Nanobody mutations against a RelE/ParE family toxin

A phenylalanine on one of the target's helices offers an aromatic ring among mostly polar neighbours. The target is a type II toxin-antitoxin system RelE/ParE family toxin from a Verrucomicrobiota bacterium, possibly just one domain of it. Every structure and outcome here is computed, and none has been tested by experiment.

Target sequence: MGLEIRLTKRAEEDLNEIFNYVAQDNPDAAERFAQRLLKRTEILRTFPNAGRTFRKRERIRRLVEGPILILYTVHLQARQVEIRRFWHGARGTPKGDDI

Starting nanobody: QVQLAETGGGLVQPGGARTLSCAASESVLGIPKVGWYRQAPGKPRELVAEIYPAGVTRYGDSLKGRFTISRDNAANTVNLQMNNLAPEDTALYYCNARRILRLKFQDYWGQGTQVTVSS

This is the structural model for those sequences.
Amino acid sequence: MGLEIRLTKRAEEDLNEIFNYVAQDNPDAAERFAQRLLKRTEILRTFPNAGRTFRKRERIRRLVEGPILILYTVHLQARQVEIRRFWHGARGTPKGDDI
Amino acid sequence: QVQLAETGGGLVQPGGARTLSCAASESVLGIPKVGWYRQAPGKPRELVAEIYPAGVTRYGDSLKGRFTISRDNAANTVNLQMNNLAPEDTALYYCNARRILRLKFQDYWGQGTQVTVSS
């Protein structure tokens, strides 16, 4: 049994915004992309340190799927991974207030 | 949990018009995508129209510009304006909302509203 994955409200919104942005042009491609992104995110249940350290002080890690950065924190005592953002790399590097 | 309710169905003469409304239990601005589908007897369910959060719309291939989907923010509905109706438009019309929640796709369907086109 792996860690629990929890999404912030912002991360839930990000995920849907990304999906709908792609889907308005190509629904089938958006479905396939979203499935890859969800599957990639799910590996964090078993491998919470799969992402690289992104912001050491804030304990933020970064896992990549295509153009999307999965920004998250690991809370071992609570047995949780908190997904804070799904960030499109074309928007540039996220700043502290963005996470 | 999104709940959807369709209204506006009924009997229409050929060449007539009708507006269907889909009311949602959550703000339609907060629901990522809303679509209208229809199912005629003996046929598979097909896409009629869908509207995305940015206002982009998409229509089923067979509808020839006779139908228009829009959001009504004041009424919290997604509406389907149907013009120049013909007998082949007779169907049960469903509202659908789709989003990703907790890393899974969620689809919500209304009960449907019947549109019958006959003289």

Numbering runs sequentially along each chain, with no antibody scheme. Mutations are always in the binder, and each round is compared with the baseline, the leading design at that point.

1. Q: Does the F105Y variant show enhanced affinity over the baseline? A: No, predicted affinity is greatly diminished. F105, in CDR3, rests against the target's F19, E31 and A34, while the tyrosine variant cannot be placed reliably. The added hydroxyl may be hard to accommodate in this largely nonpolar spot.

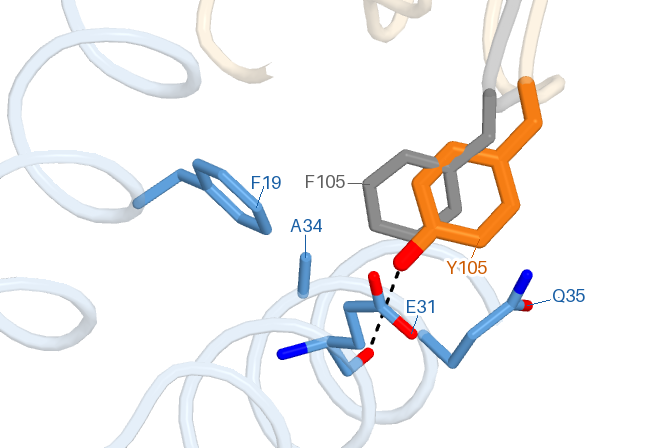
F105Y beside target F19, E31, A34 and Q35, with the old side chain gray, the new one orange and target residues blue. In every panel, a dashed line is a polar contact in that particular model; a bond that most other predictions lack is treated as absent in the text.

2. Q: Does P32Y strengthen binding to the target? A: No, predicted binding gets much weaker. The CDR1 proline lies against target N16, and with tyrosine no dependable binding arrangement emerges. A large ring may simply not fit here.

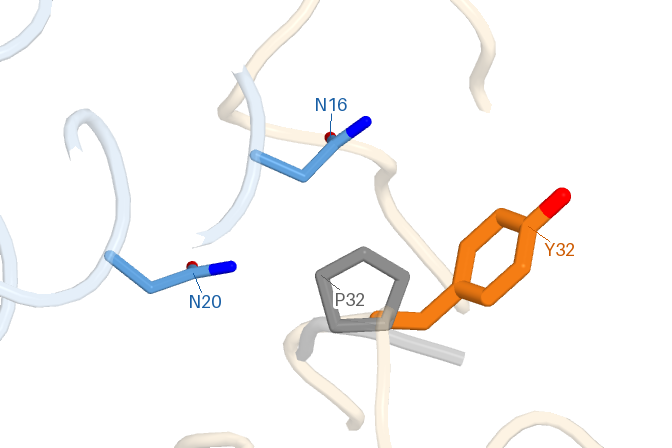
P32Y near target N16 and N20, with the variant laid onto the baseline's pose.

3. Q: Do R98F and F105Y make the binder stick better? A: No, they are predicted to make binding far worse. In CDR3, R98F removes the charge that pairs with target E31, and the model cannot settle on a complex. F105Y does comparable harm alone, so the cost of losing that salt bridge is unknown.

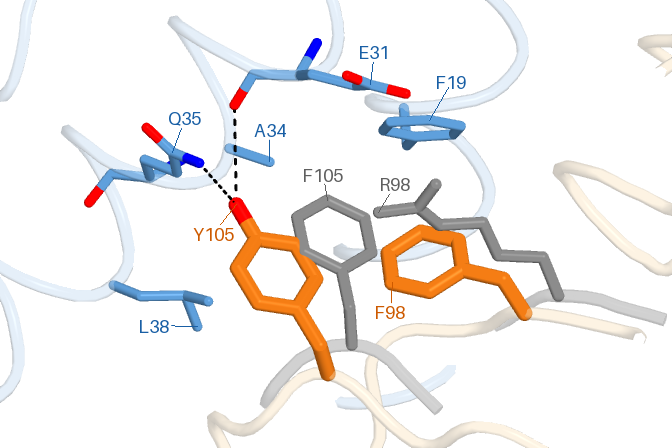
F105Y and R98F with target F19, E31, A34, Q35 and L38.

4. Q: Is the version with P32V, P53I, R58K and L101E a better binder? A: No, it is predicted to be much poorer. V32 moves from target N16 to F19. In CDR2, I53 still meets target N20, while K58 trades arginine's hydrogen bonds to the backbone of target Q24 and D25 for a salt bridge with D28. L101E puts a negative charge in CDR3 where leucine grazed target E12. Repulsion is plausible, but no mutation is isolated.

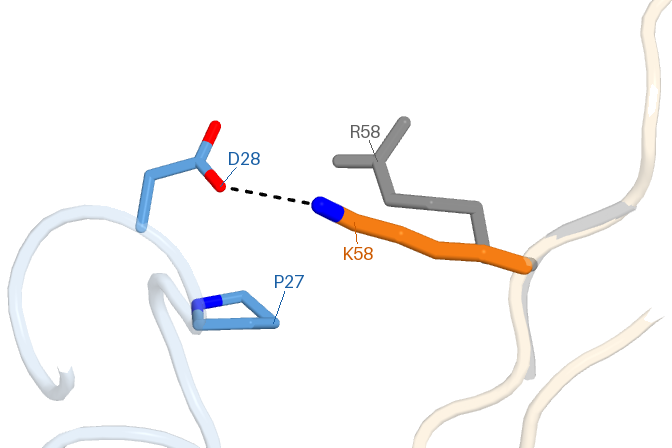
R58K with target P27 and D28, the old binder laid onto the new pose.

5. Q: If built, would a variant with P32I and Y52H beat the baseline? A: Probably not; it is predicted to fall short. The binder shifts, taking I32 from target N16 to F19. In CDR2, histidine meets target P27 in place of tyrosine's N20, A23 and Q24. Binder K33 gains a salt bridge with target E31, but I100 and R58 lose hydrogen bonds to target N16 and Q24 respectively, which may outweigh it.

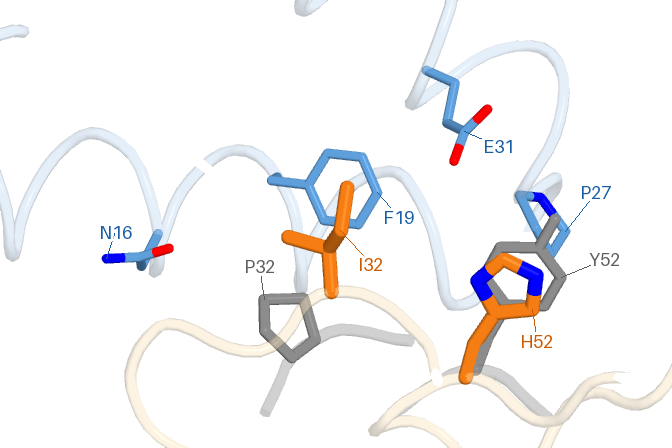
Y52H and P32I with target N16, F19, P27 and E31, the old binder laid onto the new pose.

6. Q: What are R58T, R99N, L101W and F105W likely to do to binding? A: The prediction is a steep decline, with no trustworthy complex. Threonine probably lacks the reach of R58 toward the target's backbone, and tryptophan may overfill the space F105 occupies. R99 and L101, both in CDR3, only skim the baseline's interface. The blame cannot be divided.

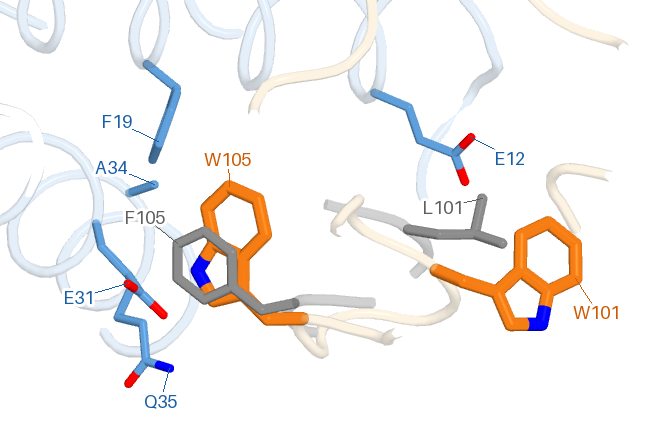
F105W and L101W with target E12, F19, E31, A34 and Q35.

7. Q: Does the variant with P53R, R98S, R99F and F105L show enhanced affinity? A: No, computed affinity is sharply diminished, and the binder's position is uncertain. The set replaces the proline beside target N20, the arginine paired with E31, the arginine brushing N16 and the ring against F19. Any of these could matter.

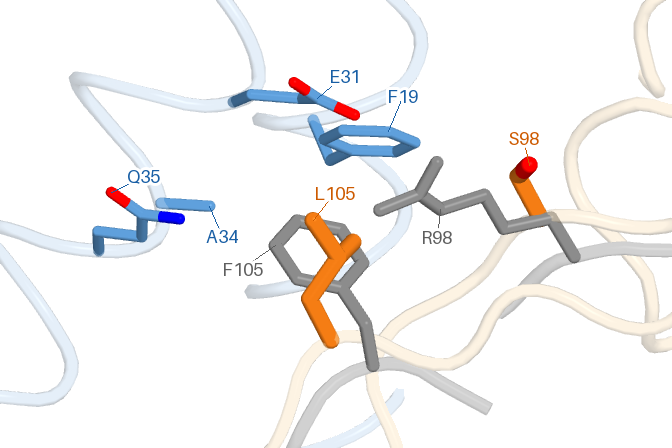
F105L and R98S with target F19, E31, A34 and Q35.

8. Q: Does P53L strengthen binding? A: Yes, it strengthens predicted binding and enters the baseline. Proline merely rests against target N20, whereas L53 makes a backbone hydrogen bond to it, perhaps because removing the ring frees the CDR2 backbone. Binder K33 pairs with target E31, and binder P32 reaches F19. Binder Y52 leaves target N20 and Q24 for P27, and R58 loses its bond to Q24.

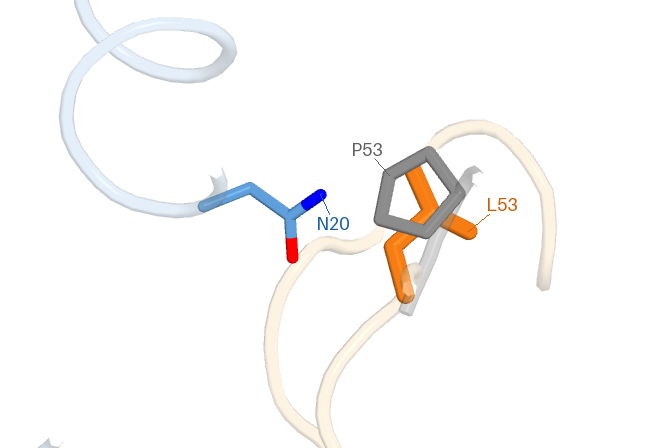
P53L beside target N20.

9. Q: Does R99S make the binder stick better? A: No, it makes predicted binding far worse. Arginine and serine both only brush target N16, and the sole contact lost is between binder L103 and target E42. That hardly explains so large a drop; R99 may support CDR3's shape or help attract this acidic surface.

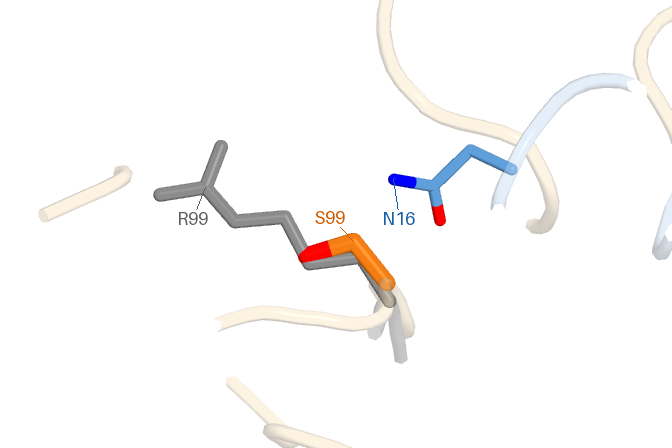
R99S beside target N16.

10. Q: Is the version with V28I, P32V, V56P and K104R a better binder? A: Yes, it is predicted to be better, and all four are carried forward. V32 keeps target F19 but leaves N16, while P56 in CDR2 adds target P27 to valine's contact with Q24. I28 in CDR1 makes no lasting contact, and R104 in CDR3 grazes target L38 as lysine did. Binder Y52 gains a hydrogen bond to target E31 and A54 settles against N20 and A23, though L53 loses its bond to N20. A closer CDR2 fit may explain the gain, but the credit belongs to the set.

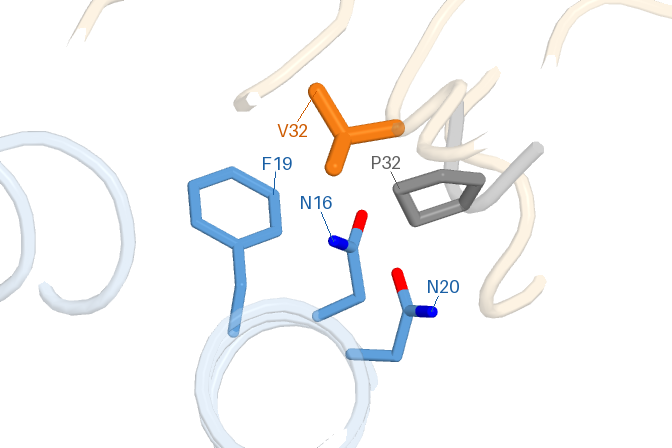
P32V with target N16, F19 and N20.

11. Q: If built, would the A54Y variant beat the baseline? A: Probably not; they are predicted to be about even, so alanine stays. A54, in CDR2, touches target N20, A23 and Q24. Tyrosine keeps only N20, while binder Y52 regains A23, so the changes may cancel.

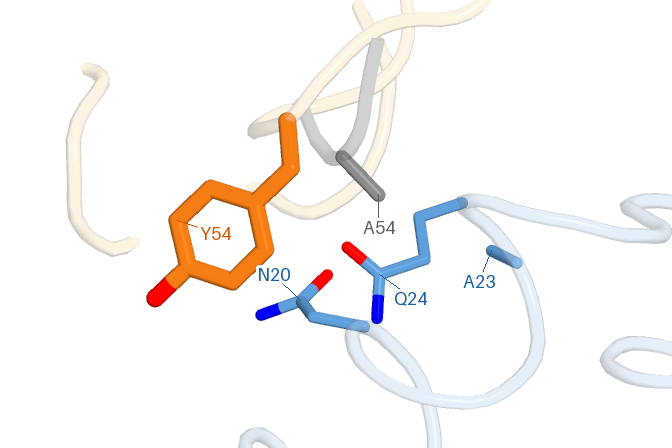
A54Y with target N20, A23 and Q24.

12. Q: What are I100S and L103P likely to do to binding? A: They are predicted to diminish it greatly. In the baseline's CDR3, I100 covers target L15 and F19, and L103 nestles among I5, L7, L38, T41 and E42. The variant sits differently, with S100 hydrogen-bonding to target E31 and P103 against F19. Losing two hydrophobic anchors probably dislodges the loop.

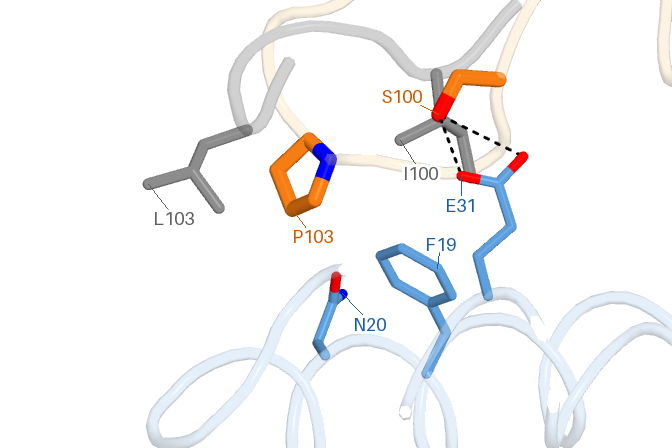
L103P and I100S with target F19, N20 and E31, the old binder laid onto the new pose.

13. Q: Does the variant with G30K, V32P, P56V and L101Y show enhanced affinity? A: No, modelled affinity is diminished. Restoring P32 recovers target N16, but restoring V56 gives up P27. K30 in CDR1 loses glycine's faint touch on target N16, and Y101 meets target E12 as leucine did. Binder L53 and A54 make backbone hydrogen bonds to target N20, while Y52 loses its bond to E31. This partial undoing of round 10 may be the cause, though the other two mutations could contribute.

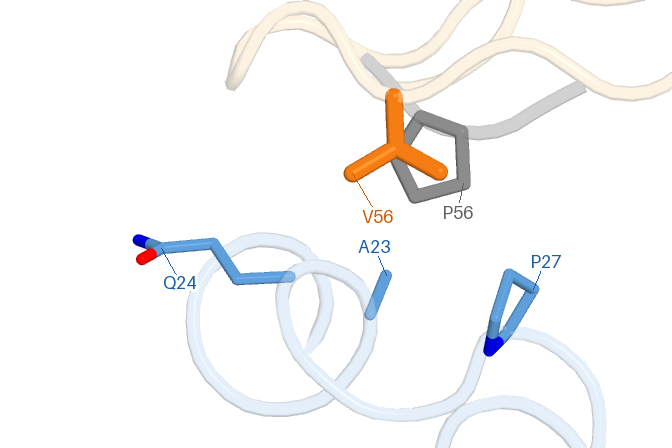
P56V with target A23, Q24 and P27.

14. Q: Does F105A strengthen binding? A: No, predicted binding gets much weaker. The ring now spans target F19, A34, Q35 and L38, and alanine holds none of them. Binder I100 and R102 also lose their backbone hydrogen bonds to target N16 and E12, and L103 leaves L7. The ring appears to brace the whole loop.

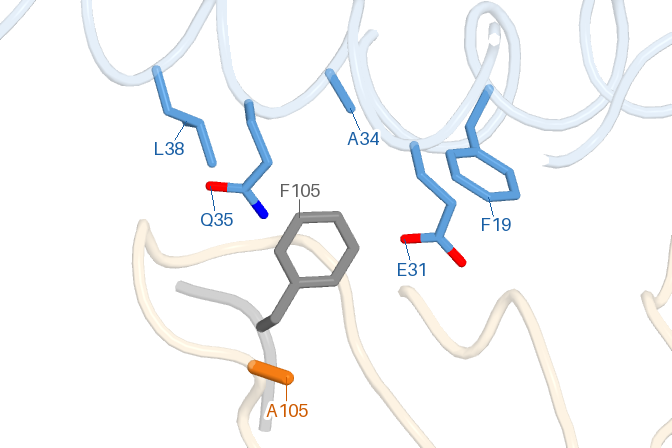
F105A with target F19, E31, A34, Q35 and L38.

15. Q: Do L53Q, R58W, R102M and R104E make the binder stick better? A: No, predicted binding is far worse, with no reliable placement. In the baseline, R58 pairs with target D28, R102 bonds through its backbone to E12, and L53 and R104 skim N20 and L38. Trading three positive charges for one negative may suit this acidic site poorly, though the effects cannot be separated.

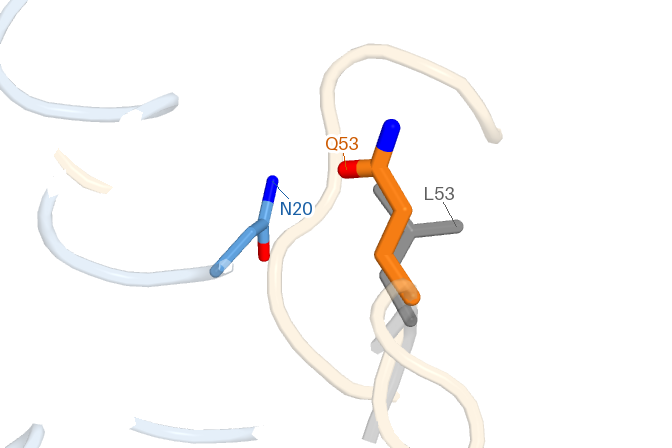
L53Q beside target N20.

16. Q: Is the I100E version a better binder? A: No, it is predicted to be much poorer. Isoleucine lies against target L15 and F19 and bonds through its backbone to N16, while the glutamate variant finds no convincing fit. Burying a charge against those nonpolar side chains is probably costly.

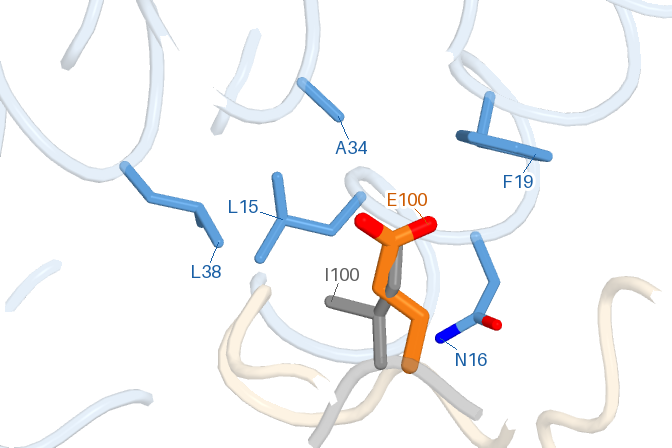
I100E with target L15, N16, F19, A34 and L38, the variant laid onto the baseline's pose.

17. Q: If built, would a variant with I31F and A54Y beat the baseline? A: Most likely, yes; predicted binding improves, and both are kept. In CDR1, I31 grazes target N16, but F31 has no lasting contact. Y54 again keeps only target N20. Binder V32 gains target N16 and Y52 gains A23, while F105 leaves L38. Since A54Y alone was neutral, I31F seems to help, alone or with it, perhaps by reshaping CDR1.

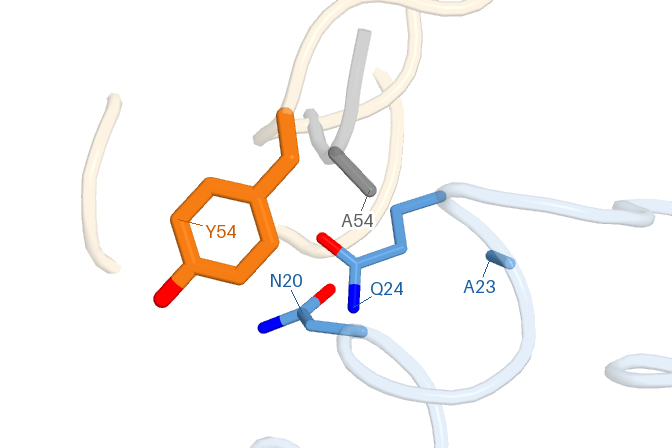
A54Y with target N20, A23 and Q24.

18. Q: What are Y52H, R98Y, L101F and L103A likely to do to binding? A: The prediction is a large loss. H52 keeps target A23 and P27 but loses F19 and the hydrogen bond to E31. Y98 picks up both, where arginine only brushed E31, and F101 skims target E12 as leucine did. A103 retains just target L7, abandoning I5, L38, T41 and E42. That emptied patch is a plausible cause, though it is not isolated.

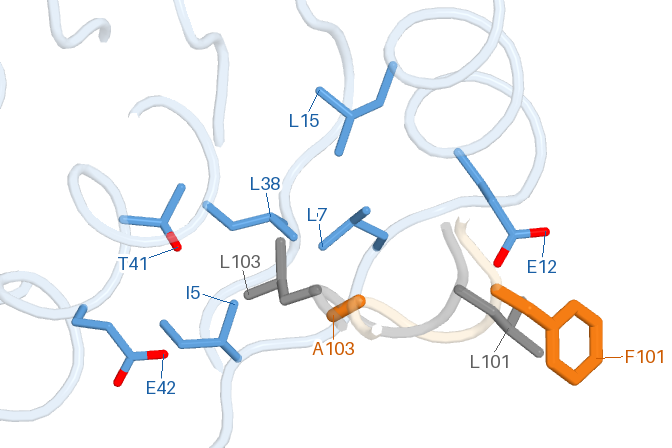
L103A and L101F with target I5, L7, E12, L15, L38, T41 and E42.

The best design overall comes from round 17 and carries V28I, I31F, P32V, P53L, A54Y, V56P and K104R. It is predicted to bind far better than the starting nanobody, with a confidently modelled interface.

Final sequence: QVQLAETGGGLVQPGGARTLSCAASESILGFVKVGWYRQAPGKPRELVAEIYLYGPTRYGDSLKGRFTISRDNAANTVNLQMNNLAPEDTALYYCNARRILRLRFQDYWGQGTQVTVSS

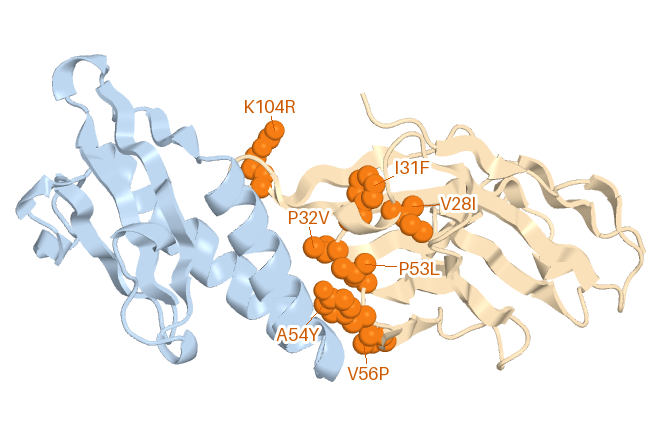
The whole final complex, with the target pale blue, the binder pale orange and side chains that differ from the start as orange spheres.

Against this target, the predictions favor a hydrophobic CDR3 core: I100 against target L15, F19 and L38, L103 in the patch formed by I5, L7, L38, T41 and E42, and F105 against F19 and A34. The backbones of binder I100 and R102 add hydrogen bonds to target N16 and E12.

Around that core, they favor a compact V32 beside target F19, Y52 reaching both F19 and E31, L53 and Y54 at target N20, and P56 against Q24 and P27. Binder K33 and R58 supply positive partners for target E31 and D28. Several of these preferences rest on combined mutations and are less certain.

They argue against tyrosine at binder position 32, glutamate at 100, and either shrinking F105 or adding a hydroxyl to it. Shortening L103 and stripping positive charge look risky too, and R99 is worth keeping even though its contacts do not show why.